# Designing a minibinder against the ACT domain-containing protein ACR

The surface this binder covers has two parts: a largely hydrophobic helix face and a neighbouring β-strand with polar and acidic side chains. It belongs to the ACT domain-containing protein ACR from commelinids, and the sequence used may be just one domain. The binder is an 86-residue miniprotein.

Target sequence: MISLPNIVDVDIATHIEIHDDGPERSLLLVETADRPGLLIDLVKIISDNSVTVQSGEFDTEGLLAKAKFHVSYRGKPLIKSLKDVIVNSLRYYLRRPTTEDASF

Starting binder: QIEIIDIEIEYDDDEELAELIKEALEEEGFIVPDEKLKLLKKIKLDKTQVLAIKDKNGEPAIIILEPLKTEKKKKKAKIRFIIIKQ

Co-folded model of the target and the binder:
């Protein structure tokens, strides 16, 4: 992730956790630098992996965004391999700079 | 496909707020079953909320409820619905 002006990476670690939350869902937690369209993009990435977003919350504090999602696959918590896919997909999106905006 | 709708709601308590949000979603062509109404009753308007529902044809949608202005003393809220289909 490259940011201007010297976001210096703001030294903000992206933090992604996912844990089972009862017999029918998992809880996905994402903390990352806020950016335009973040919540919509997070929801789309989750859904594009055939994971159902049941509900969630999103809040911003300064430069940070904090998102919580209750997710499921066919009414069940995500198995480990699908958890890894979700985490990897989110990390890939969150690492990408907003290059198109930055080039202007 | 994304559609954005802003609404203003006057309500007396959390149950009425949830019913009014349900009615607004039904006006937009969605079905809000009882289990989702229970989730709406737990919604706090101090954070953006995400809810999955289906339209009358069974097509899934994600509704983002973004509070734009909340006057808790007067029990008034302005809420943005961001509707994401598929």
């Amino acid at each position: 992730m490259i940011s201007l002006p010297n976001i210096v990476d703001v030294d903000i670690a992206t933090h992604i956790e996912i844990h089972d939350d009862g017999p029918e869902r998992s809880l996905l937690l994402v903390e990352t630098a806020d950016r335009p369209g973040l919540l919509i993009d997070l929801v789309k990435i989750i859904s594009d992996n055939s994971v159902t977003v049941q509900s969630g919350e999103f809040d911003t504090e300064g430069l940070l965004a904090k998102a919580k999602f209750h997710v499921s696959y066919r009414g069940k918590p995500l198995i480990k391999s699908l958890k890894d896919v979700i985490v990897n997909s989110l990390r890939y999106y969150l690492r990408r700079p907003t290059t198109e905006d930055a080039s202007f | 496909q994304i559609e954005i709708i802003d609404i203003e709601i006057e309500y007396d308590d959390d149950e009425e707020l949830a019913e009014l949000i349900k009615e607004a979603l039904e006006e937009e062509g969605f079905i809000v079953p009882d289990e989702k109404l229970k989730l709406l009753k737990k919604i706090k308007l101090d954070k953006t909320q995400v809810l999955a529902i289906k339209d009358k044809n069974g097509e899934p949608a994600i509704i983002i409820l973004e509070p734009l202005k909340t006057e808790k003393k007067k029990k008034k809220a302005k809420i943005r619905f961001i509707i994401i289909k598929q």

All structures and outcomes here come from computer prediction, not from experiment.

At the start, binder strand 2 pairs with the target strand, with backbone hydrogen bonds from T48, V50 and A52 to target F58, G56 and Q54. Binder strands 3 and 4 lie over target L39, I40 and V43 on the helix. Each trial edits the template, meaning the best design so far, and is compared with it. Residues belong to the binder unless marked as the target's.

## The sheet over the target helix

Trial 1. What does K47D+Q49Y+I62F do, spanning a loop and strands 2 and 3?

Result: The variant is predicted to bind far worse, and no reliable complex emerges. In the template, K47 forms a salt bridge with target E57 and rests on target D59, so an aspartate there may be repelled. F62 might also crowd target V43 and V53, while Y49 replaces a residue that only grazes the target. The template stays.

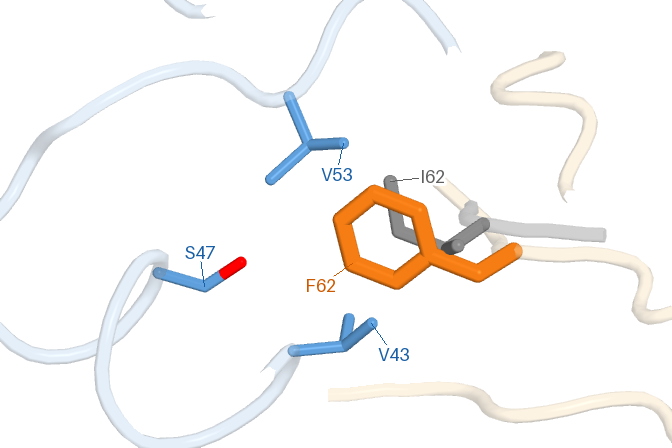
I62F near target V43, S47 and V53, with the old side chain gray, the new one orange and target residues blue. Only one of the repeated predictions is pictured each time, with dashes for its possible hydrogen bonds; a bond that most other predictions lack is treated as absent in the text.

Trial 2. How does I62V+I84L, on strands 3 and 4, fare?

Result: This is a better predicted binder, and it becomes the template. The shorter V62 keeps target V43 but gives up target V53, and L84 moves from target I40 to V43. Both hydrophobic side chains now meet the same valine, perhaps fitting the helix more comfortably, though neither edit can be credited alone.

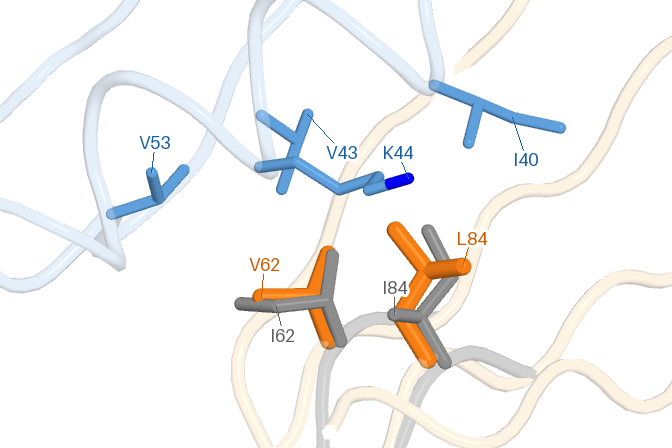
I62V and I84L with target I40, V43, K44 and V53.

Trial 3. What follows from L51F+V62A, on strands 2 and 3?

Result: The predicted effect is strongly negative, so the template is kept. A62 loses the hold that valine had on target V43, which may leave a gap over the helix. F51 settles against target S55, where leucine only brushed target Q54, but a small polar serine offers an aromatic ring little.

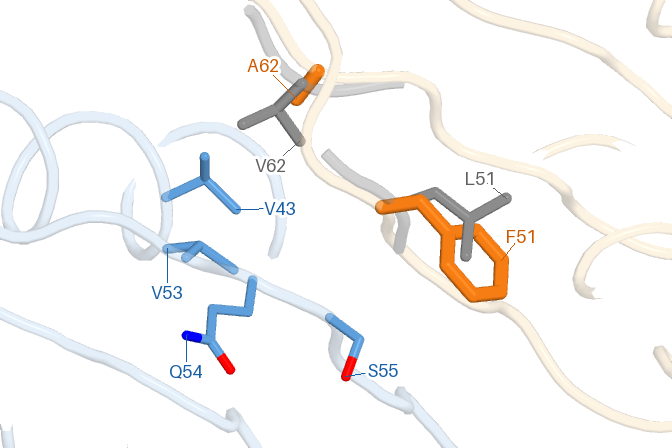
L51F and V62A with target V43, V53, Q54 and S55.

## Strand 2 and its hydrophobic neighbours

Trial 4. What is the effect of T48I+Q49R, side by side on strand 2?

Result: The pair is predicted to be damaging and is dropped. I48 keeps threonine's backbone bond and packing with target F58, and R49 turns a glancing contact into a salt bridge with target E57. These contacts do not explain the decline, and they show that an added charge pair is no guarantee of improvement.

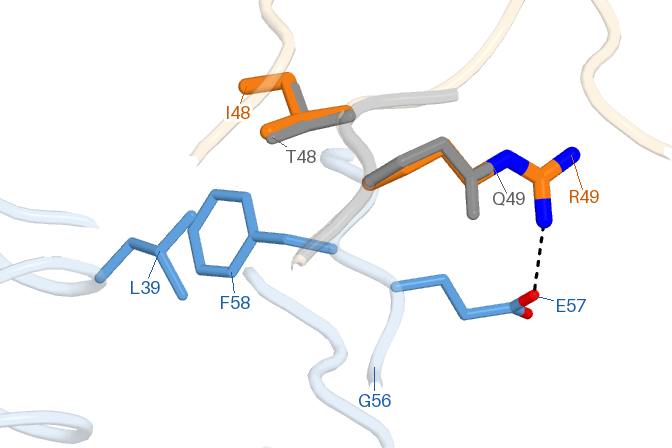
T48I and Q49R with target L39, G56, E57 and F58.

Trial 5. How does I43L+V50I+I64F, in a loop and on strands 2 and 3, compare?

Result: It is predicted to bind worse, and the template stands. I50 keeps valine's contacts with target L39 and G56 and adds target S55, E57 and F69. F64 extends from target L39 to I40 and V43, while I82 loses target I40. Position 43 stays clear of the target. Enlarging two interface side chains at once might overfill the space, but that is only an inference.

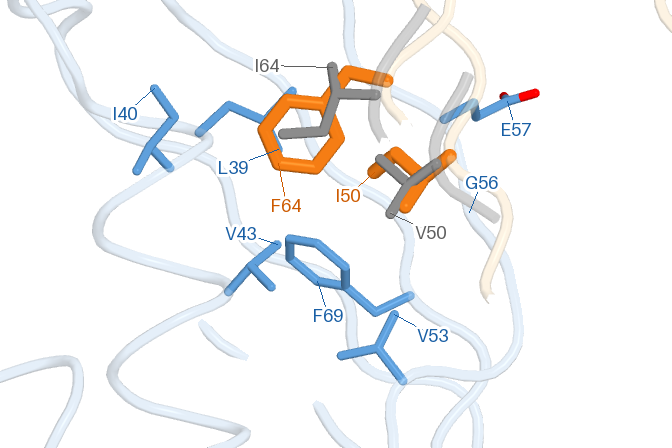
V50I and I64F with target L39, I40, V43, G56 and F69.

Trial 6. What happens with A52G+I82V, on strands 2 and 4?

Result: Both edits together are predicted to be tolerated, with no clear gain, so neither is kept. G52 loses alanine's packing on target Q54 but preserves the backbone hydrogen bond, which needs no side chain. V82 still reaches target I40. Each position appears able to spare a methyl group.

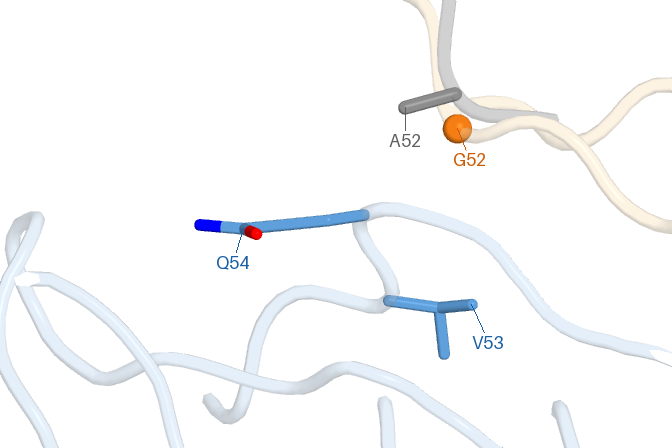
A52G with target V53 and Q54.

Trial 7. How does I2V+I64V, on strands 1 and 3, turn out?

Result: This is a much poorer predicted binder, and it is set aside. V2 still meets target K44 and V64 still meets target L39, just as the isoleucines did. Shorter side chains could loosen the packing against the helix or within the binder, but the contacts themselves reveal no cause.

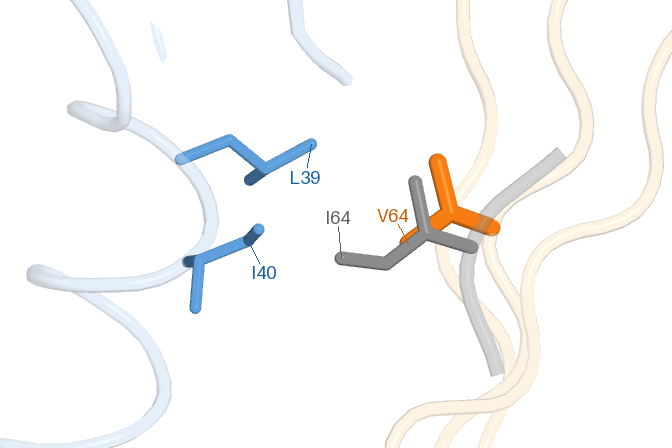
I64V with target L39 and I40.

Trial 8. What does T48I+A52G+I64F do on strands 2 and 3?

Result: The combination is predicted to be advantageous and becomes the new template. I48 adds target L39 to its contact with target F58, and F64 spreads from target L39 across I40 and V43. G52 keeps only its backbone bond to target Q54. Elsewhere, I2 replaces I82 against target I40, and K36 hydrogen-bonds to the backbone of target Q54.

Fuller burial of the hydrophobic patch is a plausible reason. Each of these edits has already appeared in a variant that brought no gain, so their value seems to depend on the accompanying edits.

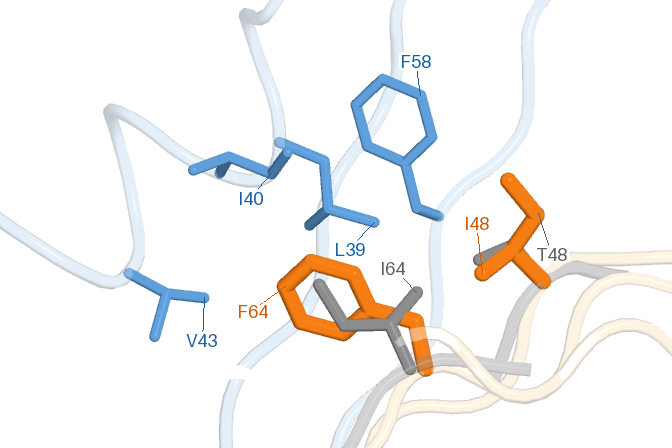
T48I and I64F with target L39, I40, V43 and F58.

Trial 9. What comes of I21V+A24M+F64L, in helix 1 and strand 3?

Result: Predicted binding is about the same, and the template remains. Positions 21 and 24 make no lasting contact with the target before or after. L64 retains target L39 but loses the ring's reach to target I40 and V43, which suggests that an aromatic residue is not essential here.

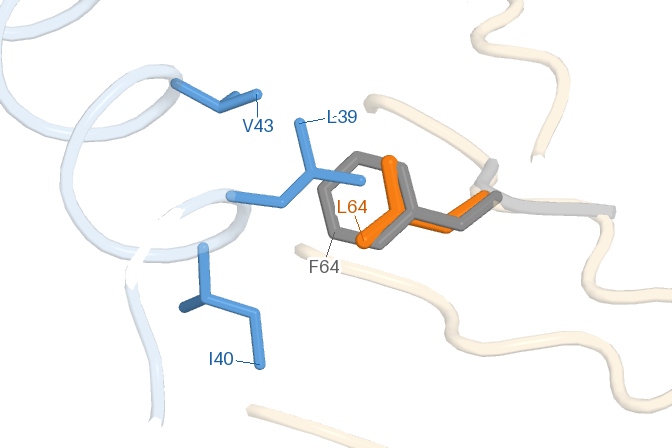
F64L with target L39, I40 and V43.

## Along the paired strands

Trial 10. How does V50T+L51I+G52A, three consecutive edits on strand 2, fare?

Result: The predicted effect is severely negative, with no dependable binding arrangement, and the edits are discarded. Template V50 lies against target L39 and G56. Threonine has a similar shape but brings a hydroxyl, which may be costly to bury there. I51 alters a marginal contact and is harder to judge, while A52 merely restores a residue that earlier templates accommodate.

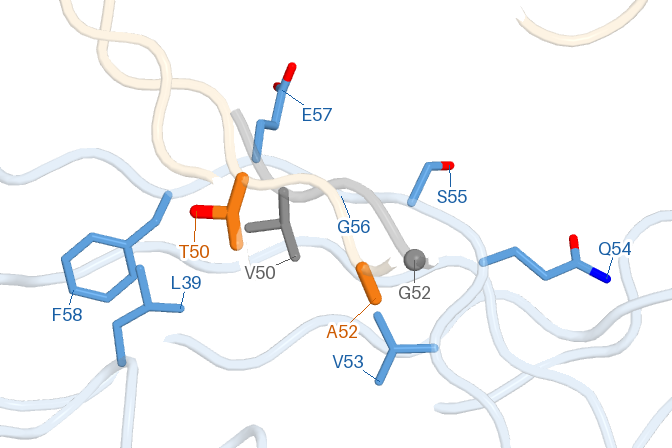
V50T and G52A, with the variant laid onto the template's pose, near target L39, Q54 and G56.

Trial 11. What is the outcome of K47N+V50T+G52H, on strand 2 and the loop before it?

Result: The variant is predicted to bind far worse and is not adopted. N47 loses the salt bridge to target E57 and only skims target D59. T50 leaves target L39 for S55, and H52 also leans on target S55. Both still hydrogen-bond to the target backbone, but the binder shifts and I48 loses its backbone bond to target F58. Lost charge pairing and a more polar position 50 could both contribute.

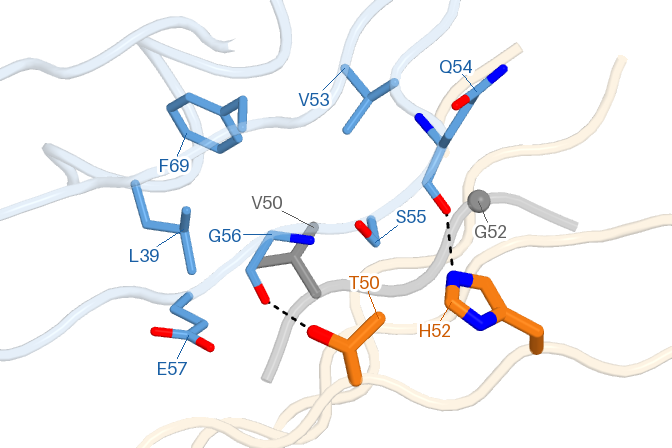
V50T and G52H with target L39, Q54, S55, G56 and E57.

Trial 12. How does I48L+L51M+F64L, on strands 2 and 3, compare?

Result: It is a poorer predicted binder, leaving the template in place. L48 keeps target L39 and the backbone bond to target F58 but no longer lies against that residue's ring. M51 stays as peripheral as leucine, and L64 retreats to target L39. Since F64L is tolerated in trial 9, the lost packing at 48 is a reasonable suspect, alone or together with the smaller residue at 64.

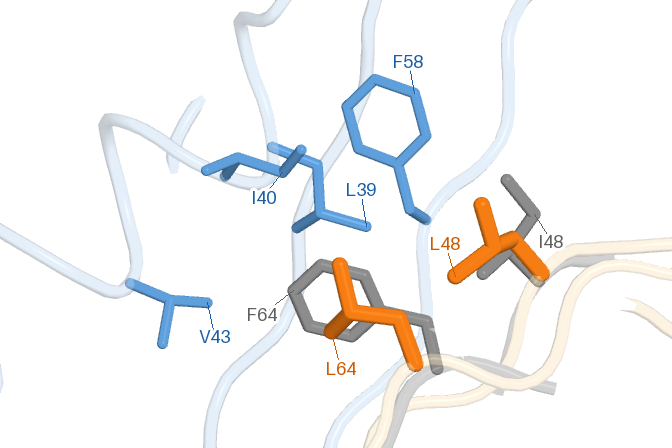
I48L and F64L with target L39, I40, V43 and F58.

Trial 13. What does I48T+G52N+F64L do on the same two strands?

Result: These edits are predicted to be damaging and are not kept. T48 still touches target L39 and F58, but with a smaller, more polar side chain. N52 gains packing on target Q54 and a hydrogen bond to the backbone of target V53, while K36 loses its bond to target Q54. L64 again covers only target L39. The new polar contact may not repay the thinner hydrophobic cover.

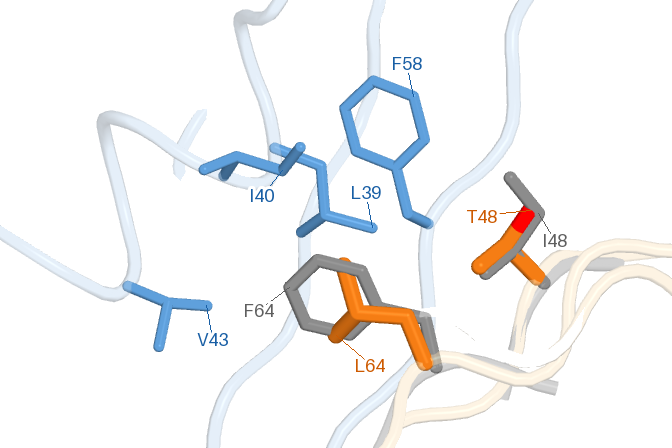
I48T and F64L with target L39, I40, V43 and F58.

## Strand 2 and its surroundings

Trial 14. What follows from L39N+Q49E+L51I, in binder helix 2 and strand 2?

Result: Predicted binding is far worse, so the template holds. The binder docks differently, and all three positions lose their light contact with the stretch from target Q54 to E57. E49 might be repelled by target E57, although the opposite charge brings no gain in trial 4. Replacing the binder's L39 with polar asparagine could also disturb its own packing.

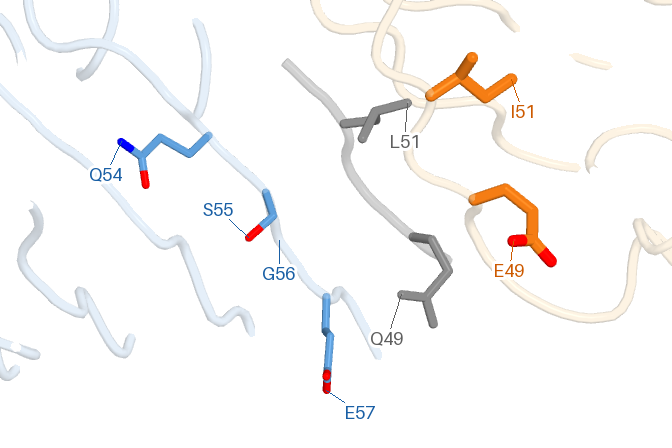
Q49E and L51I with target Q54, S55, G56 and E57.

Trial 15. How does D13S+V50I+E59K, in a loop and on strands 2 and 3, turn out?

Result: The set is predicted to be tolerated, with essentially no change, and is not carried forward. Positions 13 and 59 remain away from the target. I50 keeps its backbone bond and packing with target G56, trading target L39 for E57 and F69, and Q86 gains a hydrogen bond to target S47. Position 50 thus seems to accept a slightly larger hydrophobic residue.

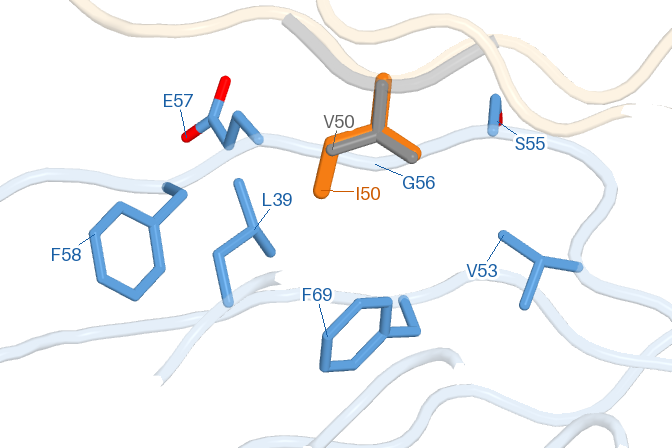
V50I with target L39, G56, E57 and F69.

Trial 16. What is the effect of I48V+G52S+V62L, on strands 2 and 3?

Result: The variant is predicted to bind much worse, and the template is retained. V48 holds target F58 but falls short of target L39. S52 adds packing and a hydrogen bond at target Q54, while K36 loses its own bond there. L62 reaches target V53 as well as V43, as the starting isoleucine did. Less bulk at 48 and more at 52 and 62 may spoil the fit, though their shares cannot be separated.

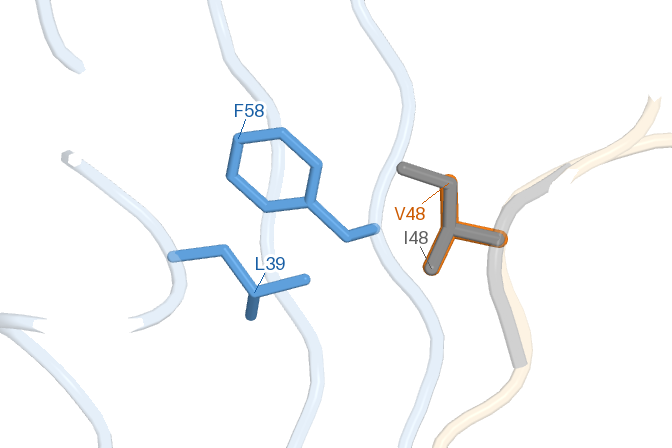
I48V with target L39 and F58.

## The whole interface

The best design is the template from trial 8, carrying T48I+A52G+I62V+I64F+I84L. It is predicted to bind far better than the starting binder, and its interface is modelled with confidence.

Final binder: QIEIIDIEIEYDDDEELAELIKEALEEEGFIVPDEKLKLLKKIKLDKIQVLGIKDKNGEPAVIFLEPLKTEKKKKKAKIRFIILKQ

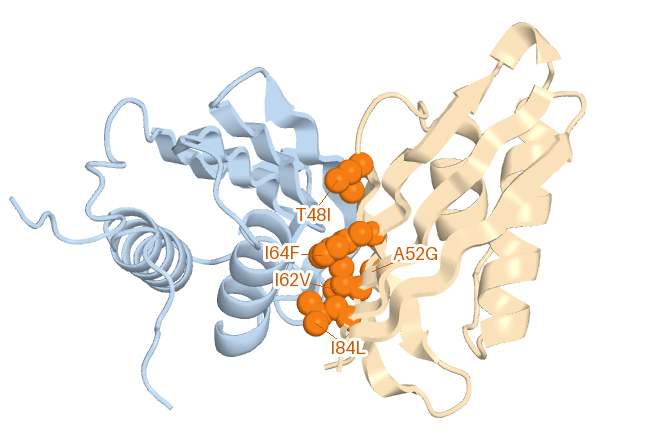
The final complex, with the target pale blue, the binder pale orange and side chains that differ from the start as orange spheres.

## What this target wants

The predictions favor a binder strand whose positions 48, 50 and 52 pair with the backbone of target F58, G56 and Q54. They favor isoleucine at 48, spanning target L39 and F58, valine or isoleucine at 50, and glycine or alanine at 52. Lysine at 47 complements the acidic target E57 and D59, and K36 adds a bond to the backbone of target Q54.

Over the helix, they favor well-fitted hydrophobic residues: valine at 62 and leucine at 84 around target V43, phenylalanine or leucine at 64 on target L39, and isoleucine at 2 by target I40.

Variants predicted to bind worse suggest what to avoid: losing the positive charge at 47, threonine at 50, larger polar residues at 52, valine at 2 and 64 together, and alanine, leucine or phenylalanine at 62. No edit at 49 or 51 appears in an improved design either. Because every trial combines edits, these preferences are inferences, and extra contacts alone do not ensure better predicted binding.